# Fitting a nanobody to the helical face of an HTH domain

The site on this HTH cro/C1-type domain-containing protein, from an Alphaproteobacteria bacterium, mixes exposed hydrophobic side chains with acids, bases and polar backbone. A nanobody has to cover the greasy parts without burying a charge or hydrogen-bonding group that lacks a partner. Every structure and outcome here is computed, and none has been measured.

Target sequence: MTDEDLAAQVASNSDAALLPVEIDVKAIRATSNLSQVKFARMFGIKPATLRNWEQGRTTPEGPARALLTIIKNDPEAAFKALQITTRS

Starting nanobody: DVQLVESGGGLVQAGGSLGLSCAASGTISDILLMGWYRQAPGKQREMVATSFLVNHKNYADSAKGRFTISRDNAKNTVYLQMNSLKPEDTAVYYCNYRGLDDDDRRLDYWGQGTQVTVSS

Predicted starting complex, target first:
Amino acid sequence: MTDEDLAAQVASNSDAALLPVEIDVKAIRATSNLSQVKFARMFGIKPATLRNWEQGRTTPEGPARALLTIIKNDPEAAFKALQITTRS
Amino acid sequence: DVQLVESGGGLVQAGGSLGLSCAASGTISDILLMGWYRQAPGKQREMVATSFLVNHKNYADSAKGRFTISRDNAKNTVYLQMNSLKPEDTAVYYCNYRGLDDDDRRLDYWGQGTQVTVSS
């Protein structure tokens, strides 16, 4: 099996993956200048989940990647659009 | 409770400048988004400028290059410097504060508005 054969298999299996931008969760939060806890509260993320992403123990997948991309591109719109169920 | 106090409106000739301010008082857990909106007679209220967190600002196309939003977080005060004013800028200007309380409830407060009138 040549390197070209392996590259062809990867390309055919990962065409959709060529579109997603690498997600640097810590960098996204650092731009906001928020603690992990406050960032998580603001965007409806569990603090433990955010901590694990930033430590590299887990990687954001699927809907989490989309949410983080929205937050990166327009955090104000993300904050305004998220519904947080609260008693008033 | 939060009380919003707007100031700085008035009458100005086209090409002139005005500075608006809006101070929040009372018990506020977190103020995350501060902004200015305006409503001219017969029109829908529209965003003029917002300041989100520390470094994110957003401006309506009609305001870019002429208006500057700034904030003083120690005083919970938001400012709008308006330069090169046009008659089309005539409107009631409202400040808006959005945040979270201690139970993560979203808070949304509006001022009573201040009139800005730009004469030709």

Residues are numbered sequentially along each chain, with no antibody numbering scheme. All substitutions are in the binder, and each trial is compared with its parent, the best design so far.

At the start, binder L32 and F52 cover the target's M42 and F79. Binder D30 and D104 form salt bridges with target K38 and R41, respectively, and binder T50 hydrogen-bonds to target E76.

## CDR2 and the surface around target P75

Trial 1, F52Y/H56Y/L100F, is likely a setback. In the parent, CDR2's F52 lies against target M42, P75, E76 and F79, H56 touches P75, and CDR3's L100 grazes R41, M42 and F79. The variant has no reliable predicted pose, so the loss cannot be traced to any one contact.

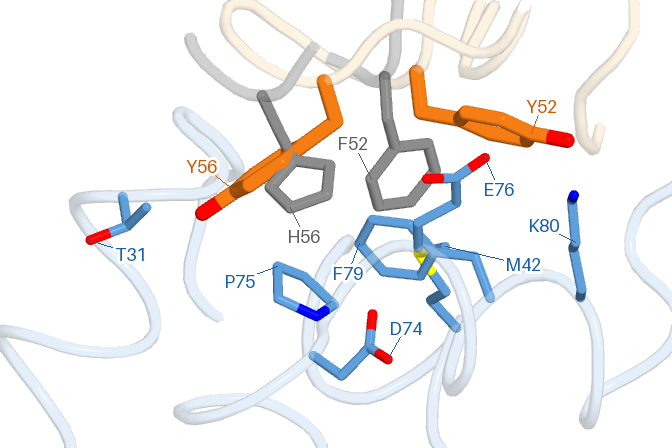
F52Y and H56Y near target M42, P75, E76 and F79, with old side chains gray, new ones orange and target residues blue. Throughout, dashed lines are the polar contacts of just the one model drawn; only those that persist from model to model count as bonds in the text.

In trial 2, swapping in F52Y/R106K is predicted to leave a weaker binder. The parent's R106, in CDR3, hydrogen-bonds to the backbone of target M42, F79 and L82, an arrangement lysine may struggle to match. Again no dependable pose emerges. Both trials share F52Y, which suggests that the added hydroxyl fits poorly in the starting loop, though neither isolates it.

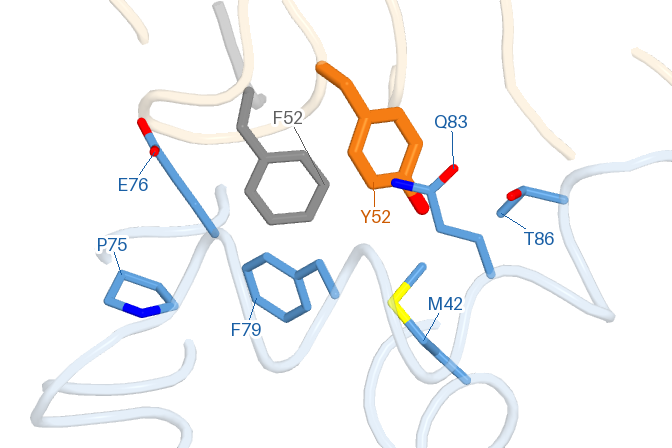
F52Y with target M42, P75, E76 and F79.

For L53G/L100F, trial 3, binding probably persists unchanged, and the parent stays. Removing the leucine from CDR2 gives up contact with target S32, L34 and M42, and the glycine only skims T31 and S32. Meanwhile F100 settles against target M42 and F79, binder L32 reaches L34, and binder F52 reaches S32. These gains may offset the loss.

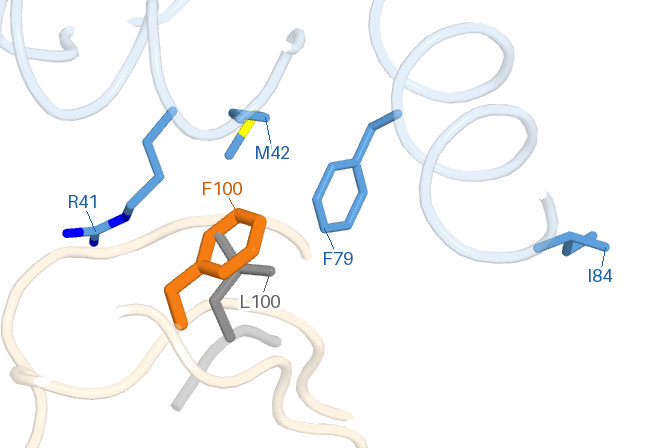
L100F with target R41, M42 and F79.

Relative to the parent, F52Y/L53G/H56Y in trial 4 makes a better predicted binder, and all three substitutions carry forward. The pose shifts. Y52 keeps target P75 but trades the phenylalanine's other partners for T31, S32 and F43, while Y56 stays on P75 and adds a hydrogen bond to D74. Binder V54 now pairs backbone to backbone with target T31. Since Y52 fares badly alongside L53, a plausible reading is that glycine lets the loop sit closer and accommodate the tyrosine.

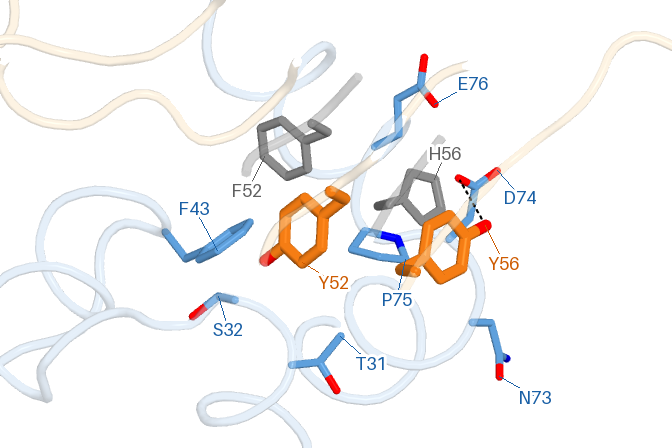
F52Y and H56Y with target T31, S32, F43, D74 and P75.

## The edges at target Q83 and N33

Trial 5 assesses R106K alone, and its predicted binding is stronger than the parent's, so it is kept. In the shifted pose, R106 no longer has its backbone hydrogen bonds and simply rests on target Q83 and I84, so there may be little to lose by replacing it. K106 touches only Q83, and binder N58 gains a hydrogen bond to target E76. The local contacts do not explain the gain.

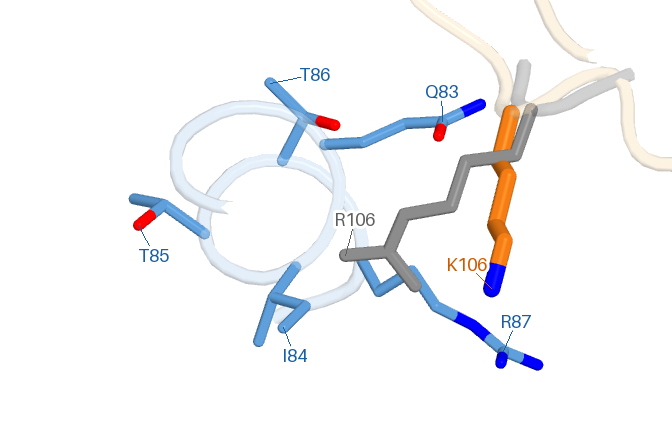
R106K with target Q83 and I84.

Trial 6, V54I/K106H, is likely an improvement and becomes the parent. H106 extends the lysine's contact with target Q83 to F79 and L82, perhaps because a compact ring fits this helix better than a flexible cation. In CDR2, I54 still lies against target N33, but its backbone bonds to N33 instead of T31. The credit cannot be divided between the two.

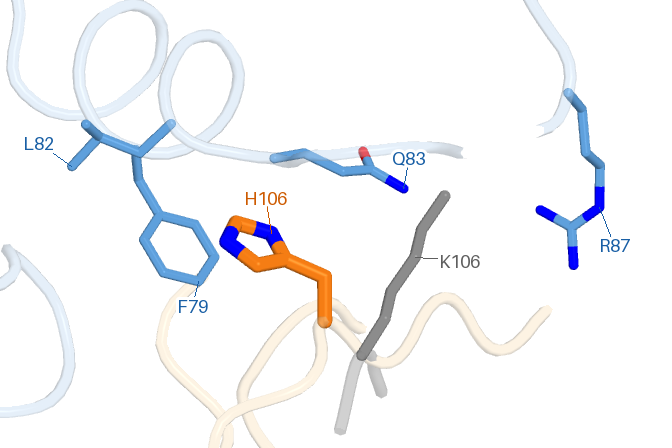
K106H with target F79, L82 and Q83.

## The CDR2 seat and the CDR3 loop

Swapping in Y52P, trial 7, is expected to leave a much weaker binder. The tyrosine spans target T31, S32, F43 and P75, and with proline no credible pose is found. Proline removes the aromatic surface and constrains the backbone, and either effect could unseat CDR2.

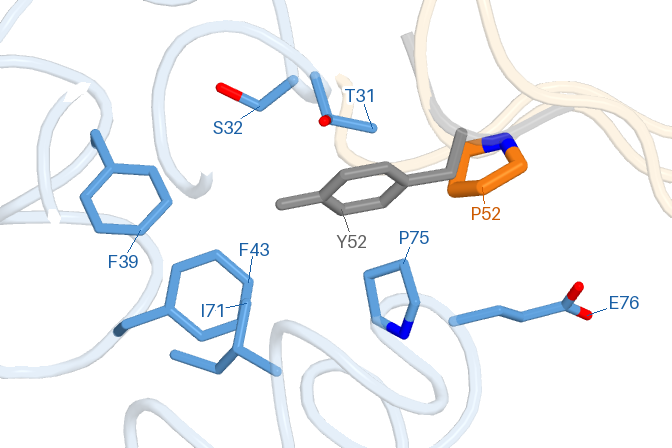
Y52P laid onto the parent's pose, with target T31, S32, F43 and P75.

For D104Y, trial 8, binding probably deteriorates. The aspartate's salt bridge to target R41 gives way to a hydrogen bond and ring contact with the same arginine. Binder D101 also loses its backbone bond to R41, and CDR2's hydrogen bonds rearrange. In this parent, a tyrosine that reaches only R41 seems poor compensation for the charge pair.

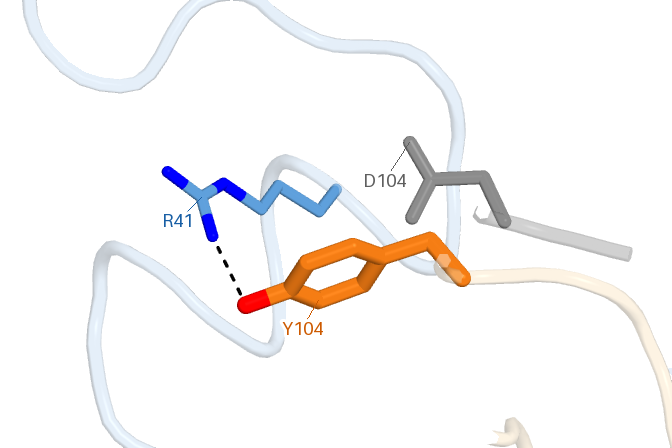
D104Y with target R41.

Relative to the parent, Y52T/L100I in trial 9 makes a far poorer predicted binder, with no settled pose. Threonine keeps a hydroxyl but is probably too short to bridge target T31 and P75 as Y52 does. Isoleucine alters the shape that L100 presents to target R41 and M42, and may contribute as well.

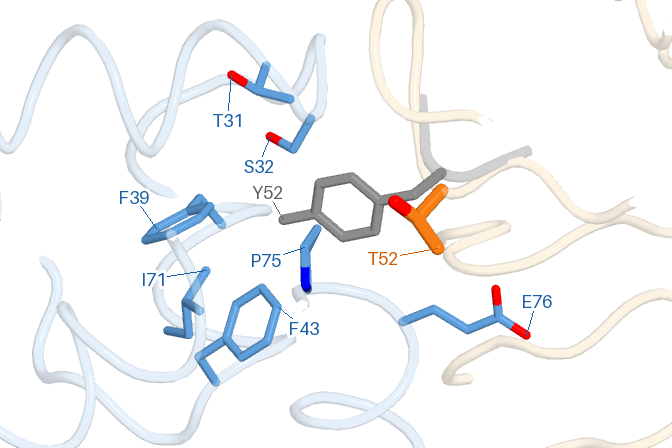
Y52T laid onto the parent's pose, with target T31, S32, F43 and P75.

Trial 10 examines R98K/G99E/D102P, all in CDR3, and its computed binding is much weaker than the parent's. R98 lies against target K80, despite their like charges, and hydrogen-bonds to Q83. K98 touches F79 and Q83 but lacks that bond, and binder Y37, in the framework, loses its own bond to target K80. E99 finds no lasting partner, and P102 only brushes target R41, as the aspartate did. Lost hydrogen bonds and altered loop geometry are both plausible causes.

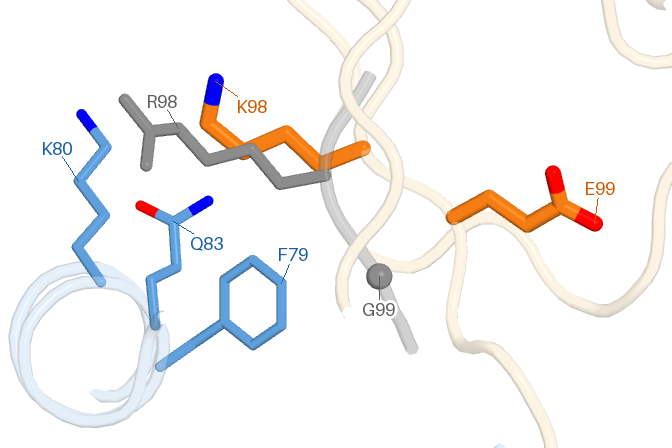
R98K and G99E with target F79, K80 and Q83.

## The patch around target M42

Trial 11, L100F/D104Y, is likely an improvement, and both substitutions carry forward. Where L100 touches target R41 and M42, F100 spreads across L34, K38, M42 and F79. Y104 gives up the salt bridge and lies along target K38, R41 and M42. Binder H106 also reaches M42, while binder L32 leaves it.

This variant differs from that of trial 8 only by F100, so the phenylalanine turns a predicted loss into a gain. The rings appear to work together, covering the methionine and the aliphatic stems of the neighboring basic residues.

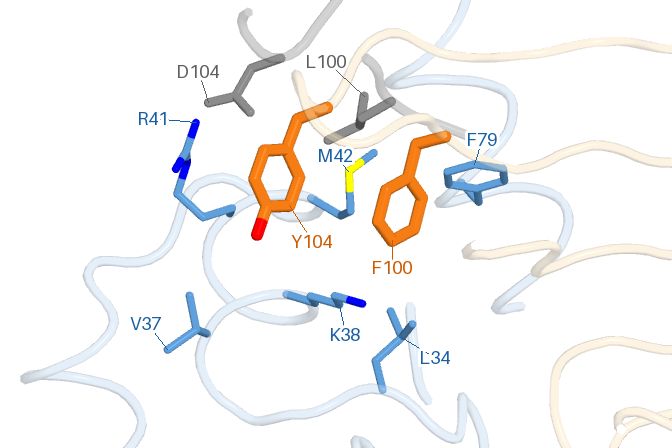
L100F and D104Y with target L34, K38, R41, M42 and F79.

## Aromatic and polar contacts across the loops

In trial 12, swapping in D30Y/Y52M is predicted to leave a much weaker binder, and the complex cannot be placed reliably. The variant removes CDR1's salt bridge to target K38 and replaces the ring against T31, S32 and P75 with a flexible chain. Either could be responsible.

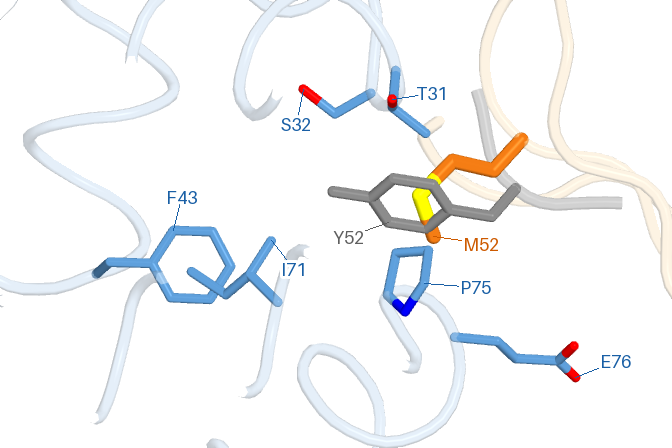
Y52M with target T31, S32 and P75.

For Y52F/R98Q/Y104D, trial 13, binding probably deteriorates sharply. F52 leaves target T31 and moves toward E76 and F79, resembling its starting placement. Q98 touches F79 but loses the arginine's contacts with K80 and Q83. D104 restores the salt bridge to target R41 while uncovering K38 and M42. Regaining that bridge and relieving the like-charge pairing at K80 evidently do not offset the combined losses.

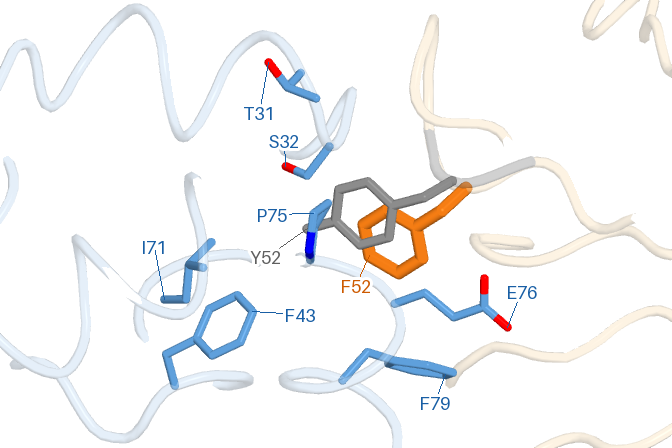
Y52F with target T31, S32, P75, E76 and F79.

Relative to the parent, Y52F/R98A/F100L in trial 14 makes a far poorer predicted binder. F52 again shifts toward target E76 and F79, this time leaving both T31 and S32. A98 scarcely reaches F79 and cannot hydrogen-bond to Q83. L100 retains only target M42, which binder Y104 and H106 both lose. The shifts at position 52 suggest that the tyrosine hydroxyl helps position CDR2, although both trials also remove R98.

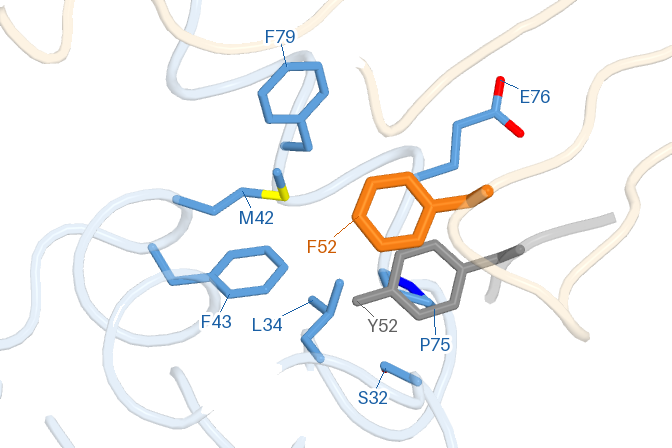
Y52F with target S32, P75, E76 and F79.

Trial 15 tests F100Q/Y104V, whose predicted binding is weaker than the parent's. Q100 keeps only M42 of the phenylalanine's target contacts, and V104 makes no steady contact at all. Binder H106 also comes away from target M42 and F79. A polar amide and a short branched side chain seem unable to cover what the rings do.

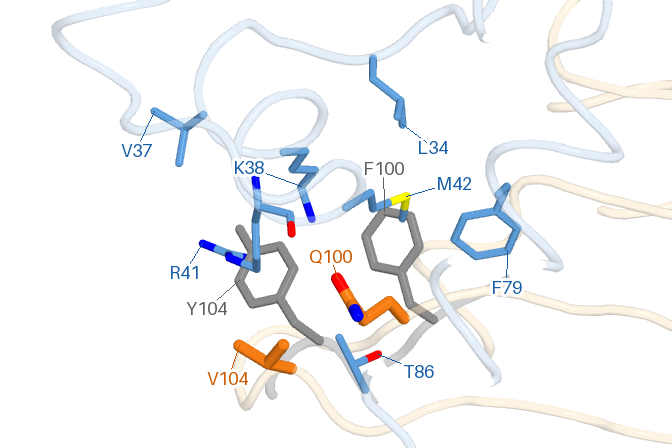
F100Q and Y104V with target L34, K38, R41, M42 and F79.

Trial 16, F100G, is likely a setback. Glycine barely reaches target M42 and abandons L34, K38 and F79, while binder H106 loses M42 too. Binder L32 and Y52 regain target F43, apparently without making up the difference. This lone substitution supports a direct role for F100, and perhaps a second one in holding its neighbor in place.

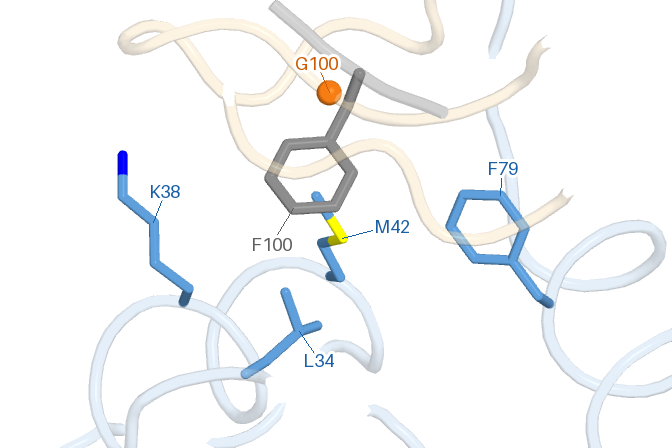
F100G with target L34, K38, M42 and F79.

Swapping in Y56M/F100N/Y104R, trial 17, is expected to leave a much weaker binder, and no trustworthy pose results. Methionine cannot reproduce the hydrogen bond that Y56 makes in this parent, to the backbone of target N73. Asparagine brings a small polar group to the M42 patch, and arginine adds positive charge near target K38 and R41. Each is a plausible liability, but their effects are not separable.

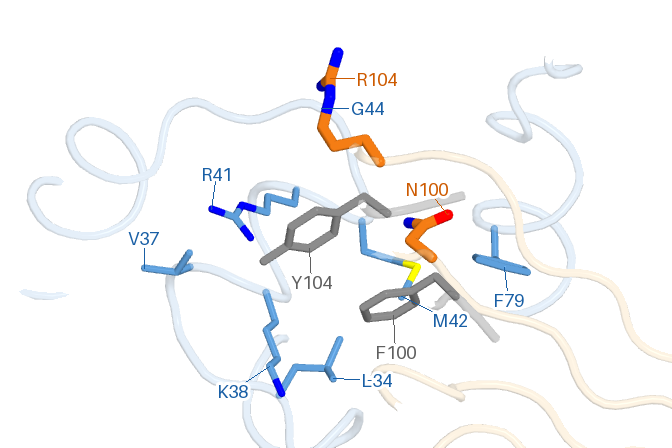
F100N and Y104R with target L34, K38, R41, M42 and F79.

## Glycines and the contacts around target P75

For G53S/G99Q, trial 18, binding probably deteriorates severely, with no convincing pose. In the parent, G53 just grazes target T31 and S32, and G99 grazes F79. Such light contact need not mean spare room. These glycines may allow a close approach or a backbone shape that the replacements disfavor, though the trial cannot say which position matters.

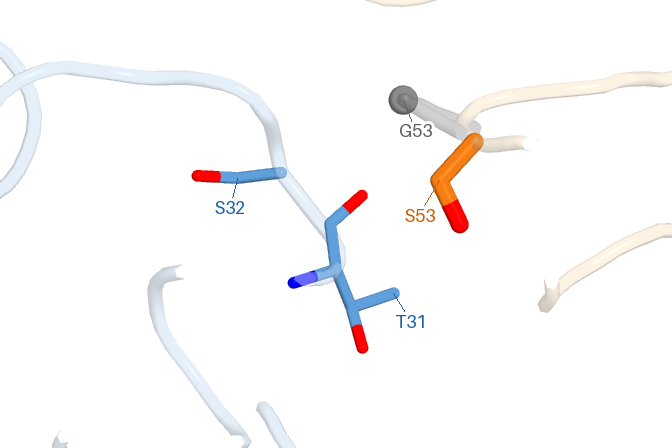
G53S laid onto the parent's pose, with target T31 and S32.

Relative to the parent, L33Q/Y52L/Y56Q in trial 19 makes a far poorer predicted binder, again without a reliable pose. CDR1's L33 lies on target E76, F79 and K80, and glutamine makes that contact more polar. The other substitutions remove both rings that meet target P75. Aromatic rings often stack well against proline, which may explain part of the loss.

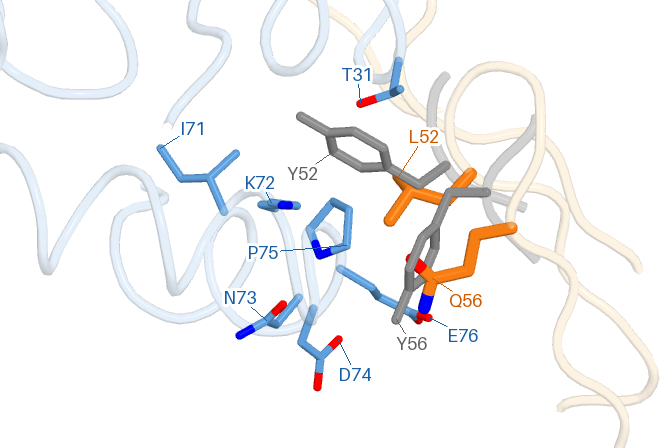
Y52L and Y56Q with target T31, N73, D74 and P75.

## What the site favors

The best design overall comes from trial 11 and carries F52Y/L53G/V54I/H56Y/L100F/D104Y/R106H. Its predicted binding is far better than the starting nanobody's, although confidence in the modelled interface is only moderate.

Final nanobody: DVQLVESGGGLVQAGGSLGLSCAASGTISDILLMGWYRQAPGKQREMVATSYGINYKNYADSAKGRFTISRDNAKNTVYLQMNSLKPEDTAVYYCNYRGFDDDYRHLDYWGQGTQVTVSS

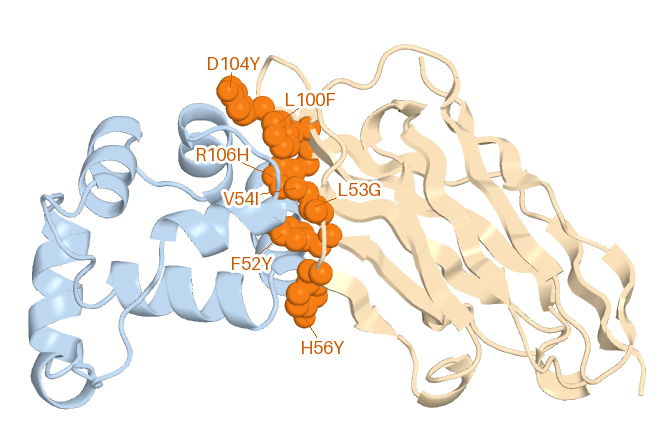
The final complex, with the target pale blue, the binder pale orange and the side chains that differ from the start as orange spheres.

The predictions favor two aromatic groups on the binder. In CDR2, Y52 lies against target T31, S32 and P75, and Y56 joins it on P75 while bonding to the N73 backbone. The favored loop also has glycine at 53 and a backbone bond from I54 to target T31. In CDR3, F100 covers target L34, K38, M42 and F79, with Y104 along K38 and R41 and a compact H106 beside F79, L82 and Q83. Single substitutions support Y52 and F100 most directly, and Y104 is favored only in the company of F100.

Around these, the predictions favor keeping binder L32 and L33 on target F79, along with the polar binder-to-target pairs D30 to K38, Y37 to K80, T50 to E76 and R98 to Q83. Evidence for these comes from modelled contacts or combined substitutions, so it is less specific.

They disfavor nonaromatic residues at binder position 52, small or polar ones at 100 and, more tentatively, side chains in place of G53 and G99. Removing R98 just because it sits near target K80 also finds no support, since every variant that replaces it is predicted to bind much more weakly.